The starting design was an 88-residue minibinder set against a polymerase nucleotidyl transferase domain-containing protein from Rhodospirillales. Its fifth helix lay across the target's strands, supported by its fourth helix and an earlier loop.

Target sequence: MAASVAPSPSVPPALLDSVVSFFHPRRVILFGSQAHGTAGPDSDIDLVVELDDDTPPEMLSAKAIQAAREGYHDPVDIIPYRASVLASRARAIGSFAHTVLRDGVTVYERA

Starting binder sequence: MDEYLEQVREFLRRLENGEDEASFRRIAEEAGIEDDEELREAIRRLLAMPLSAYGEIARATGATSAISPERLARYAIRFVIAEVEDEQ

Predicted starting complex, target first:
Amino acid sequence: MAASVAPSPSVPPALLDSVVSFFHPRRVILFGSQAHGTAGPDSDIDLVVELDDDTPPEMLSAKAIQAAREGYHDPVDIIPYRASVLASRARAIGSFAHTVLRDGVTVYERA
Amino acid sequence: MDEYLEQVREFLRRLENGEDEASFRRIAEEAGIEDDEELREAIRRLLAMPLSAYGEIARATGATSAISPERLARYAIRFVIAEVEDEQ
């Protein structure tokens, strides 16, 4: 499954590697225009980073996000979620979490 | 930077007040938010924050004042939605 997934054109490998190394996430999910194939040359990269529930609160802060992407030269939208919270919020049809899990493309998953 | 962040906050005020329905719809669609009340609650939360919090959020995107107020508002809305669930 993971090894045969068609490459997503949307996430620079260096950015993904930095995000994964910083957060050690369960999954990284691409969403928004990049996931839907509607991205233009100016489209932002939108990532949900699914984290273990025991992740320290400071790792979900705006400062942590800044650190995780610091070496990347363009704007990027990174949204960390604890796994149980993402799952619970996704039960509500119409919520952001529901839309992410319905329409997003998993670009990294912990083995 | 302060003037830019105030423009972001003013844009959010117009959304909250129903003064820009077209932008509300666009934000909802682009952010992937189909529940209007979730979007309204995020906007209320952001409007309660000081401008310094908006600056921290802007730095998290790597954005400068060169991106539009609407674009930063969209990220801030999604960030705040995710942050709310950490209020154990």
């Amino acid at each position: 499954m993971a090894a045969s997934v068609a490459p997503s054109p949307s996430v620079p490998p260096a950015l993904l590697d930095s995000v994964v190394s910083f957060f050690h996430p369960r999954r990284v999910i691409l969403f928004g225009s990049q996931a839907h194939g509607t991205a233009g040359p100016d489209s932002d990269i939108d990532l949900v980073v699914e984290l273990d529930d025991d992740t320290p609160p400071e790792m979900l802060s705006a400062k942590a996000i800044q650190a995780a992407r610091e070496g990347y030269h363009d704007p990027v939208d990174i949204i960390p979620y604890r796994a149980s919270v993402l799952a619970s919020r996704a039960r509500a049809i119409g919520s952001f979490a529901h839309t992410v899990l319905r329409d997003g493309v998993t670009v990294y998953e912990r083995a | 930077m302060d003037e830019y962040l105030e423009q972001v906050r003013e844009f959010l005020r117009r959304l909250e007040n129903g003064e820009d329905e077209a932008s509300f719809r666009r934000i909802a669609e682009e952010a992937g938010i189909e529940d209007d009340e979730e979007l309204r609650e995020a906007i209320r939360r952001l409007l309660a924050m000081p401008l310094s919090a908006y600056g921290e959020i802007a730095r998290a995107t790597g954005a400068t004042s060169a991106i539009s107020p609407e674009r930063l508002a969209r990220y801030a809305i999604r960030f705040v939605i995710a942050e709310v669930e950490d209020e154990q």

The binder's Arg71, Arg74 and Arg78 formed salt bridges with an acidic patch made of target Asp44, Asp46 and Asp77. Binder Ala60 and Phe79 rested on a target helix at Ala62 and Ile65, while binder Glu85 and Asp86 paired with target Arg89 and Arg82, respectively. All structures and binding outcomes here were predicted, and none was measured. Below, residues belong to the binder unless marked as the target's.

## Variant 1

The Ala60→Tyr + Ala63→Lys + Ala82→Tyr variant was predicted to bind far more weakly than the current lead, the starting design. Ala60 had sat against target Ala62 and Ile65, Ala82 against target Tyr81, and Ala63 just within reach of target Pro75. No reliable pose emerged, perhaps because these sites lacked room for larger side chains.

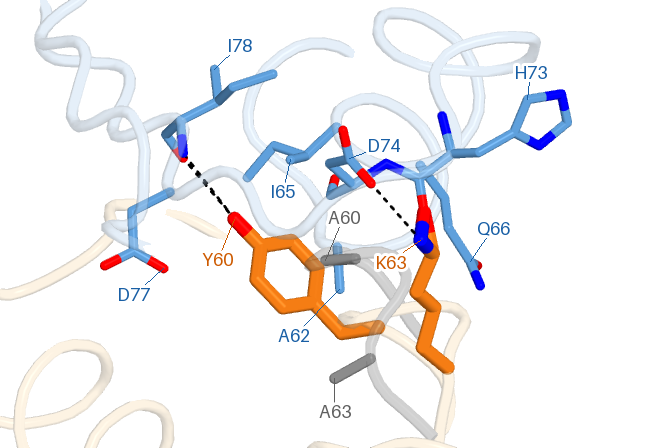
Ala60→Tyr + Ala63→Lys near target Ala62, Ile65 and Asp74, with old side chains gray, new ones orange and target residues blue. Throughout, dashed lines are the polar contacts of just the one model drawn; the text counts only contacts that most of the models share.

## Variant 2

Under Arg74→Tyr + Glu85→Leu, predicted affinity fell sharply. Both edits removed a charge that had been paired, Arg74 with target Asp44 and Glu85 with target Arg89. Losing those salt bridges may explain why the binder could not be placed confidently.

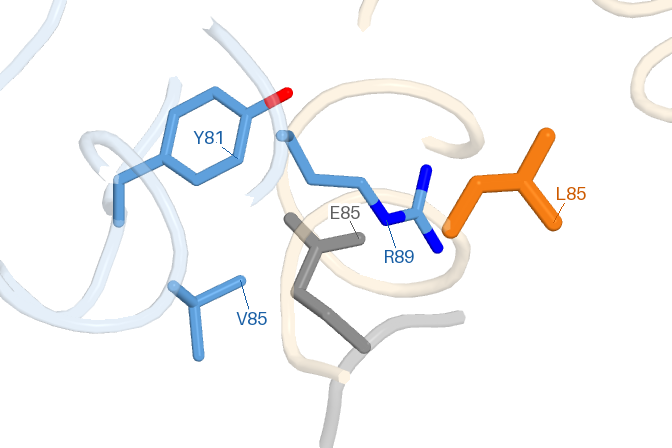
Glu85→Leu, laid onto the earlier pose, near target Tyr81, Val85 and Arg89.

## Variant 3

Our model estimated that Gly32→Ser + Arg74→Tyr greatly diminished binding. The backbone of Gly32, in a loop, had hydrogen-bonded to target Thr99, and glycine allows bends that serine resists. The pose became uncertain, and Arg74→Tyr, shared with variant 2, was also a suspect.

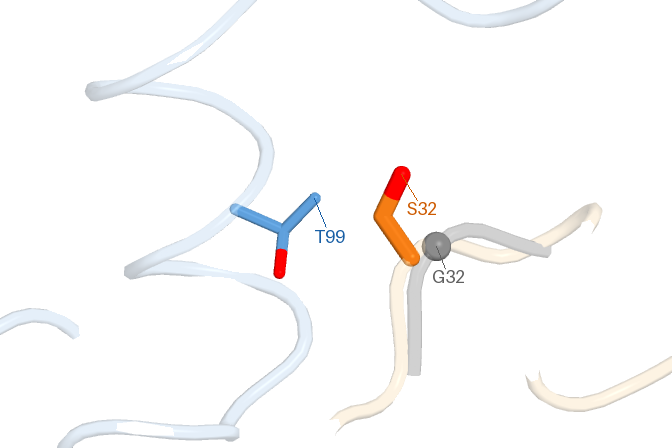
Gly32→Ser, laid onto the earlier pose, beside target Thr99.

## Variant 4

Per the model, binding after Glu34→Trp + Ala60→Val + Arg71→Leu moved steeply downward. Glu34 had paired with target Arg102, and Arg71 with target Asp44 and Asp77. Neither replacement could form a salt bridge, and valine added bulk facing the target helix. Without a dependable pose, the cause stayed open.

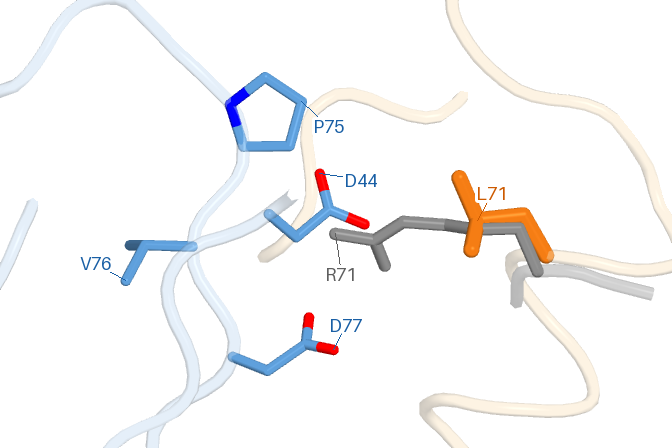
Arg71→Leu, laid onto the earlier pose, near target Asp44 and Asp77.

## Variant 5

The Glu38→Phe + Tyr75→His variant was a weaker predicted binder than the current lead. Glu38 had touched target Ser95 and bonded to the backbone of target Phe96, whereas phenylalanine only grazed target Arg89. Histidine gave up tyrosine's hold on target Ile78 and instead touched target Asp44 and bonded to target Asp77. Arg71 lost its bridge to that same Asp77, suggesting competition between the neighbours.

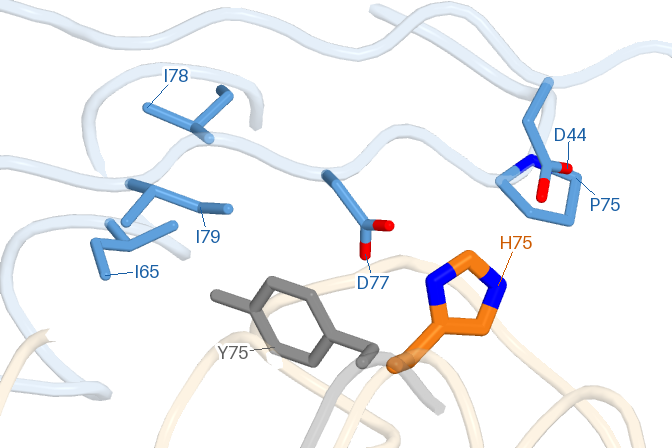
Tyr75→His among target Asp44, Asp77 and Ile78.

## Variant 6

With Glu38→Ala + Tyr75→Asp, computed affinity dropped a long way. Alanine could not keep the hydrogen bond to target Phe96, and aspartate replaced a ring lying on target Asp77 and Ile78. No trustworthy pose remained, plausibly because the acidic patch repelled the added negative charge.

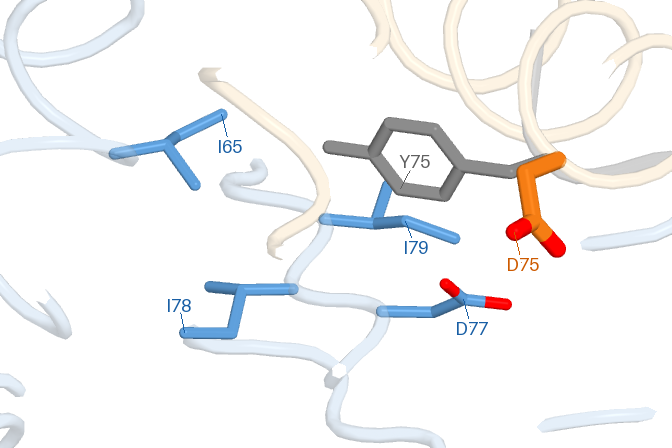
Tyr75→Asp, laid onto the earlier pose, near target Asp77, Ile78 and Ile79.

## Variant 7

The model estimated that Tyr75→Phe + Asp86→Asn + Glu87→Ala severely weakened binding. The edits removed the hydroxyl that bonded to the backbone of target Ile78 and the charge that paired with target Arg82. Glu87 had held no steady contact. The binder could not be placed reliably, and the old contacts did not settle why such modest changes cost so much.

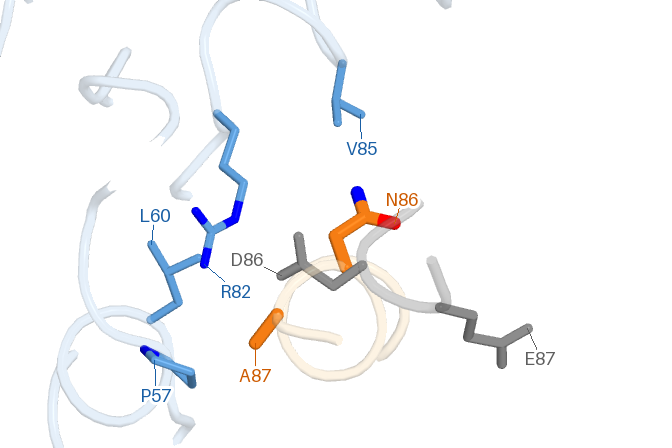
Asp86→Asn + Glu87→Ala near target Leu60, Arg82 and Val85.

## Variant 8

After Ile57→Val + Ala60→Ser + Ala82→Val + Asp86→Leu, modelled binding moved far downward. Ile57 had only brushed target Ala62. Serine brought a polar group to the nonpolar contact with target Ala62 and Ile65, Val82 added bulk beside target Tyr81, and leucine could not pair with target Arg82. Any of these might have left the pose so uncertain.

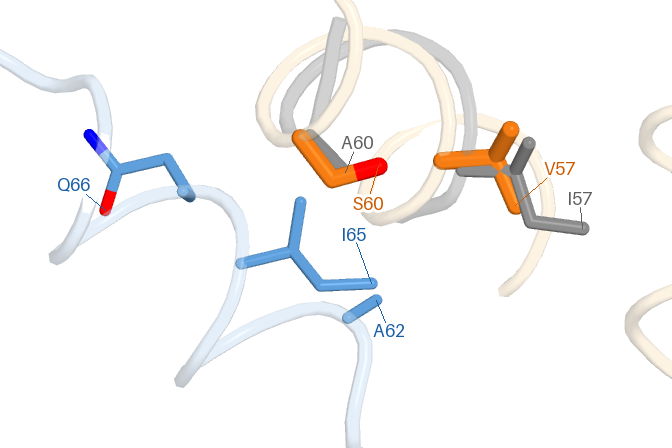
Ile57→Val + Ala60→Ser near target Ala62, Ile65 and Gln66.

## Variant 9

The Glu38→His + Phe79→Tyr variant was predicted to be a far stronger binder, and it became the current lead. Tyr79 kept the ring against target Ala62 and Ile65, reached target Ser61, and added a hydrogen bond to the backbone of target Ala62. His38 left target Ser95 and Phe96 to lie against target Arg89. Nearby, Gly32, Glu34 and Asp35 each lost a polar contact, so the contacts alone did not explain the size of the gain or which edit supplied it.

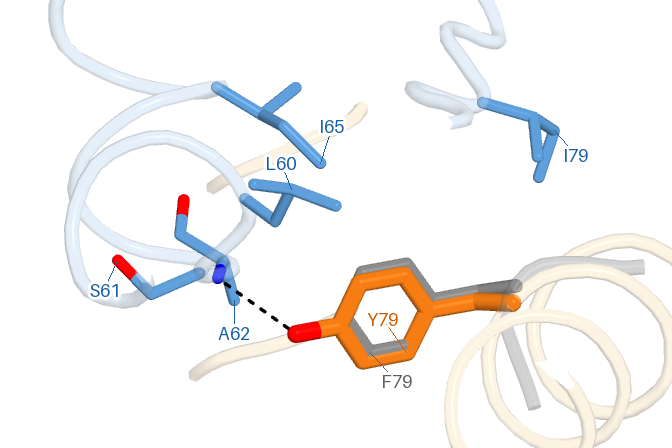
Phe79→Tyr beside target Ser61, Ala62 and Ile65.

## Variant 10

Under Ala60→Ser + Arg71→His + Arg74→Asp, predicted affinity fell far below that of the new lead. Histidine is shorter than arginine and mostly neutral, while Asp74 put a like charge where arginine had paired with target Asp44. That mismatch, perhaps with the polar serine facing target Ile65, could explain the lack of a convincing pose.

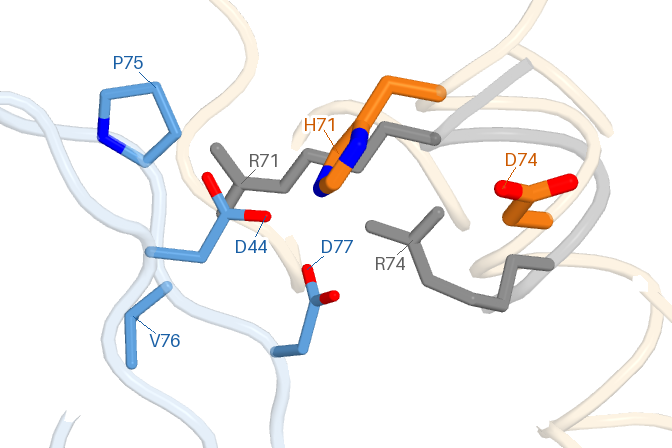
Arg71→His + Arg74→Asp, laid onto the earlier pose, near target Asp44 and Asp77.

## Variant 11

Our model estimated that Ile33→Lys + Ala60→Ile + Arg74→Pro + Arg78→Lys greatly reduced binding. In the current lead, Ile33 had no steady partner and Arg78 lay against target Phe96. Proline removed the charge facing target Asp44 and probably distorted the fifth helix, while isoleucine may have crowded target Ala62 and Ile65. The pose was too uncertain to check either idea.

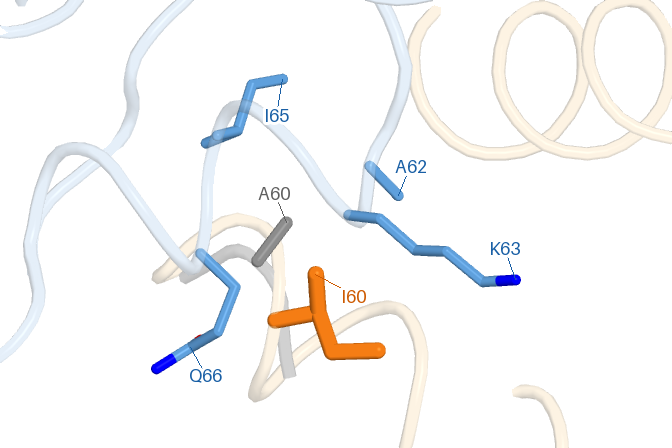
Ala60→Ile near target Ala62, Ile65 and Gln66.

## Variant 12

Per the model, binding after Ile67→Tyr + Glu83→Gln + Asp86→Asn moved upward, and all three edits were carried forward. Tyr67 kept the contact with target Pro75 and added a hydrogen bond to target Asp77. Gln83 bonded to the backbone of target Leu60, where glutamate had found no steady partner. Asn86 traded a salt bridge for packing against target Leu60 and Tyr81 and bonds to the backbone of target Pro80 and Arg82. Unlike carboxylates, amides can donate hydrogen bonds to backbone carbonyls, which may have suited this site.

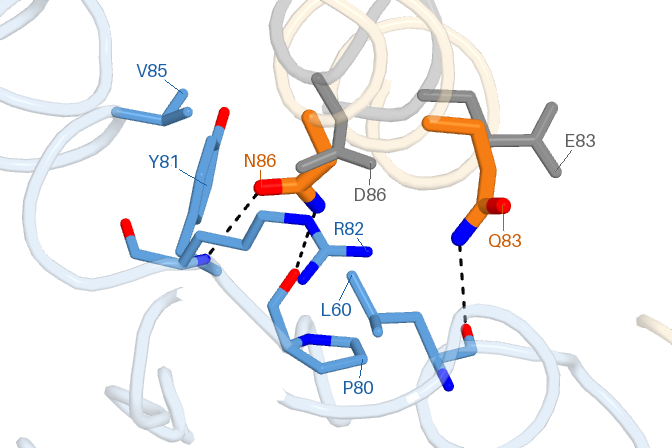
Glu83→Gln + Asp86→Asn near target Leu60, Pro80, Tyr81 and Arg82.

## Variant 13

The Tyr75→Arg + Tyr79→Phe variant was predicted to bind more weakly than the current lead. Arg75 gained salt bridges to target Asp44 and Asp77 but left target Ile78 and Ile79. Phe79 lost the bond to target Ala62, and Tyr67 its bond to target Asp77. Extra charge pairing apparently did not make up for the lost packing and hydrogen bonds.

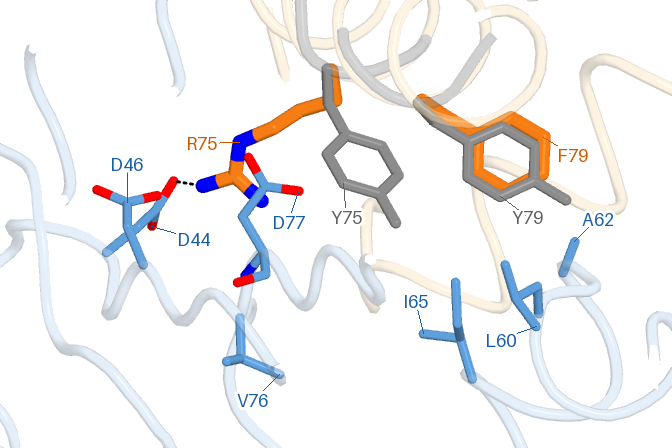
Tyr75→Arg + Tyr79→Phe near target Asp44, Ala62, Ile65 and Asp77.

## Variant 14

Under Arg71→Lys + Tyr79→Arg, computed affinity went down. Lysine kept the bridge to target Asp44 but missed target Asp77, perhaps because its single amine could not span both as arginine's broad tip had. Arg79 still touched target Ile65 but left target Ser61 and Ala62. It bonded to the backbone of target Leu60, while Gln83 lost its own bond there.

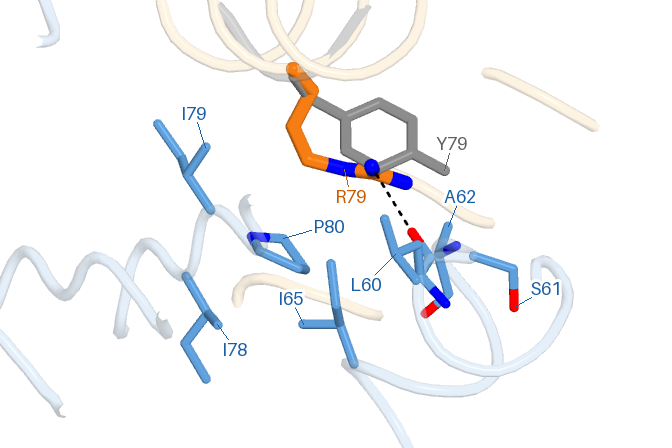
Tyr79→Arg near target Leu60, Ala62 and Ile65.

## Variant 15

The model estimated that Tyr75→Met + Glu85→Leu diminished binding. Methionine touched target Asp77 but no longer Ile78 or Ile79 on that strand, suggesting that a flexible chain covered it less well than a ring. Leu85 stayed against target Tyr81 and Arg89 without glutamate's hydrogen bond or salt bridge. Arg71 also lost its bridge to target Asp77.

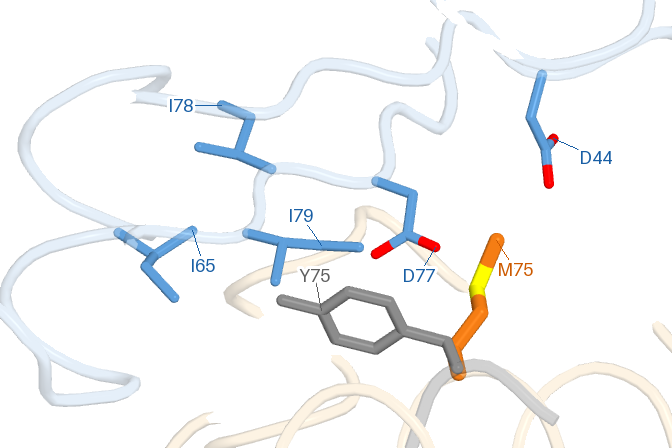
Tyr75→Met near target Asp77, Ile78 and Ile79.

## Variant 16

After Thr61→Ser + Ala63→Val + Tyr75→Phe + Glu85→Asp, modelled binding moved upward, making this the current lead. Ser61 kept the backbone bond to target Val76, and both its backbone and Ala60's now bonded to target Arg69. The larger Val63 reached target Pro75, and Asp85 preserved glutamate's contacts with target Tyr81 and Arg89. Phe75 lost its hold on target Ile78 but still covered target Asp77 and Ile79.

No single edit could be credited. This lead contained both Phe75 and Asn86 from the unsuccessful variant 7, a reminder that a failed combination does not rule out its members.

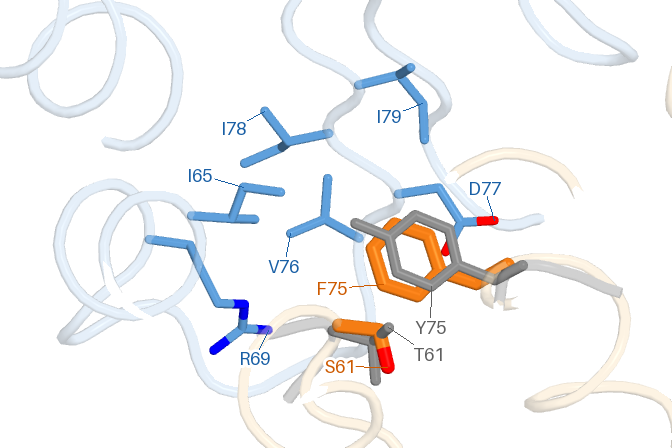
Thr61→Ser + Tyr75→Phe near target Arg69, Val76, Asp77 and Ile79.

## Variant 17

The Tyr79→Phe + Asp85→Glu variant was predicted to bind about as well as the current lead, which was retained. Phe79 lost the hydrogen bond to target Ala62 but stayed against that residue and target Ile65. Glu85 kept the bond to target Tyr81 and the bridge to target Arg89. Unless the edits offset each other, the ring and the negative charge mattered more than the hydroxyl or the chain length.

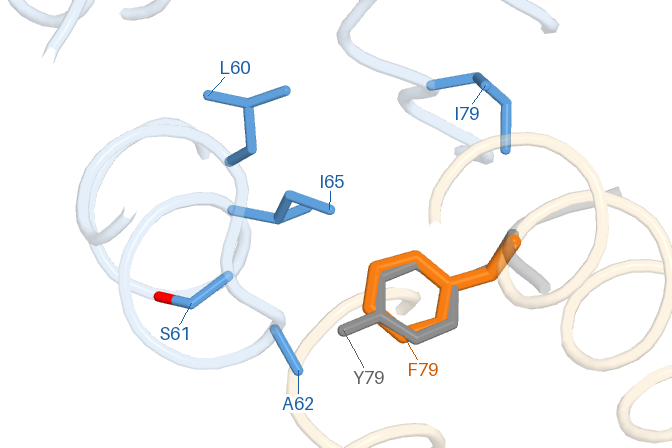
Tyr79→Phe beside target Ser61, Ala62 and Ile65.

## Variant 18

Under Ala31→Tyr + Gly62→Arg + Arg71→Gln + Arg78→Glu, predicted affinity dropped steeply. Gln71 lost the bridges to target Asp44 and Asp77. Glu78 still lay against target Phe31, Ile79 and Phe96, but now faced target Asp46 and Asp77 with a like charge. Arg62 similarly approached target Arg69, which glycine had only grazed. Lost salt bridges and repulsion probably outweighed the new contacts, including a backbone bond from Tyr31 to target Thr99.

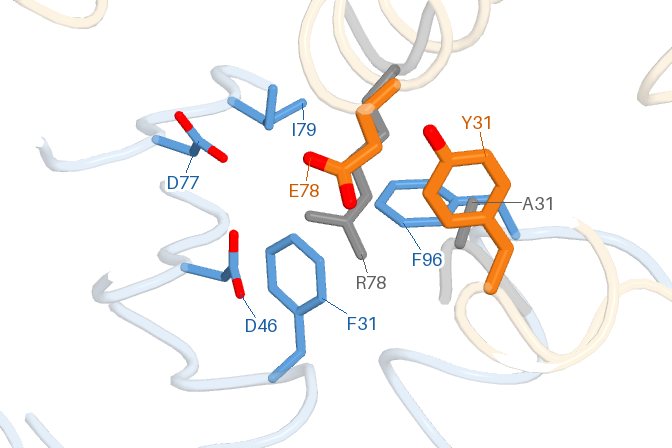
Ala31→Tyr + Arg78→Glu near target Phe31, Asp46, Asp77 and Phe96.

## The best design and its lessons

Variant 16 was the best overall, with far stronger predicted binding than the start. It carried Glu38→His + Thr61→Ser + Ala63→Val + Ile67→Tyr + Tyr75→Phe + Phe79→Tyr + Glu83→Gln + Glu85→Asp + Asp86→Asn.

Final binder sequence: MDEYLEQVREFLRRLENGEDEASFRRIAEEAGIEDDEHLREAIRRLLAMPLSAYGEIARASGVTSAYSPERLARFAIRYVIAQVDNEQ

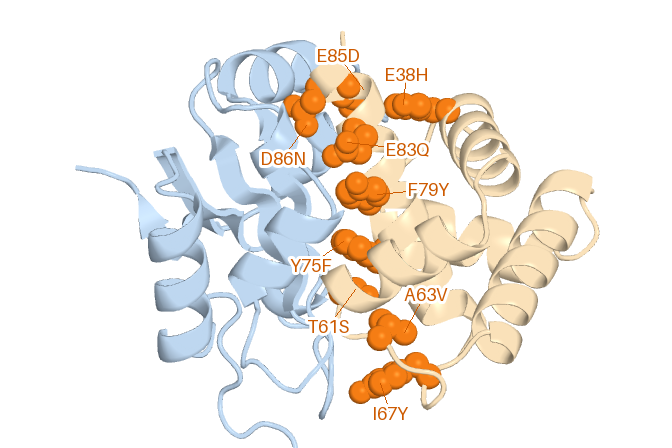
The final complex, with the target pale blue, the binder pale orange and side chains that differ from the start as orange spheres.

Because every variant combined edits, preferences at single positions remained inferences. The predictions favored arginines at binder positions 71, 74 and 78, facing the target's acidic patch. They favored phenylalanine or tyrosine at 75, over the target strand, and at 79, against target Ala62 and Ile65. Further along, they favored an acid at 85 for target Arg89 and amides at 83 and 86 for the target's backbone. Alanine at 60, backbone bonding at 61, and packing from 63 and 67 onto target Pro75 completed the preferred arrangement.

The changes to avoid, on these predictions, were bulkier or polar residues at binder position 60, loss of the six-membered rings at 75 and 79, leucine at 85, and replacement of the three arginines, especially by acids facing the target's aspartates.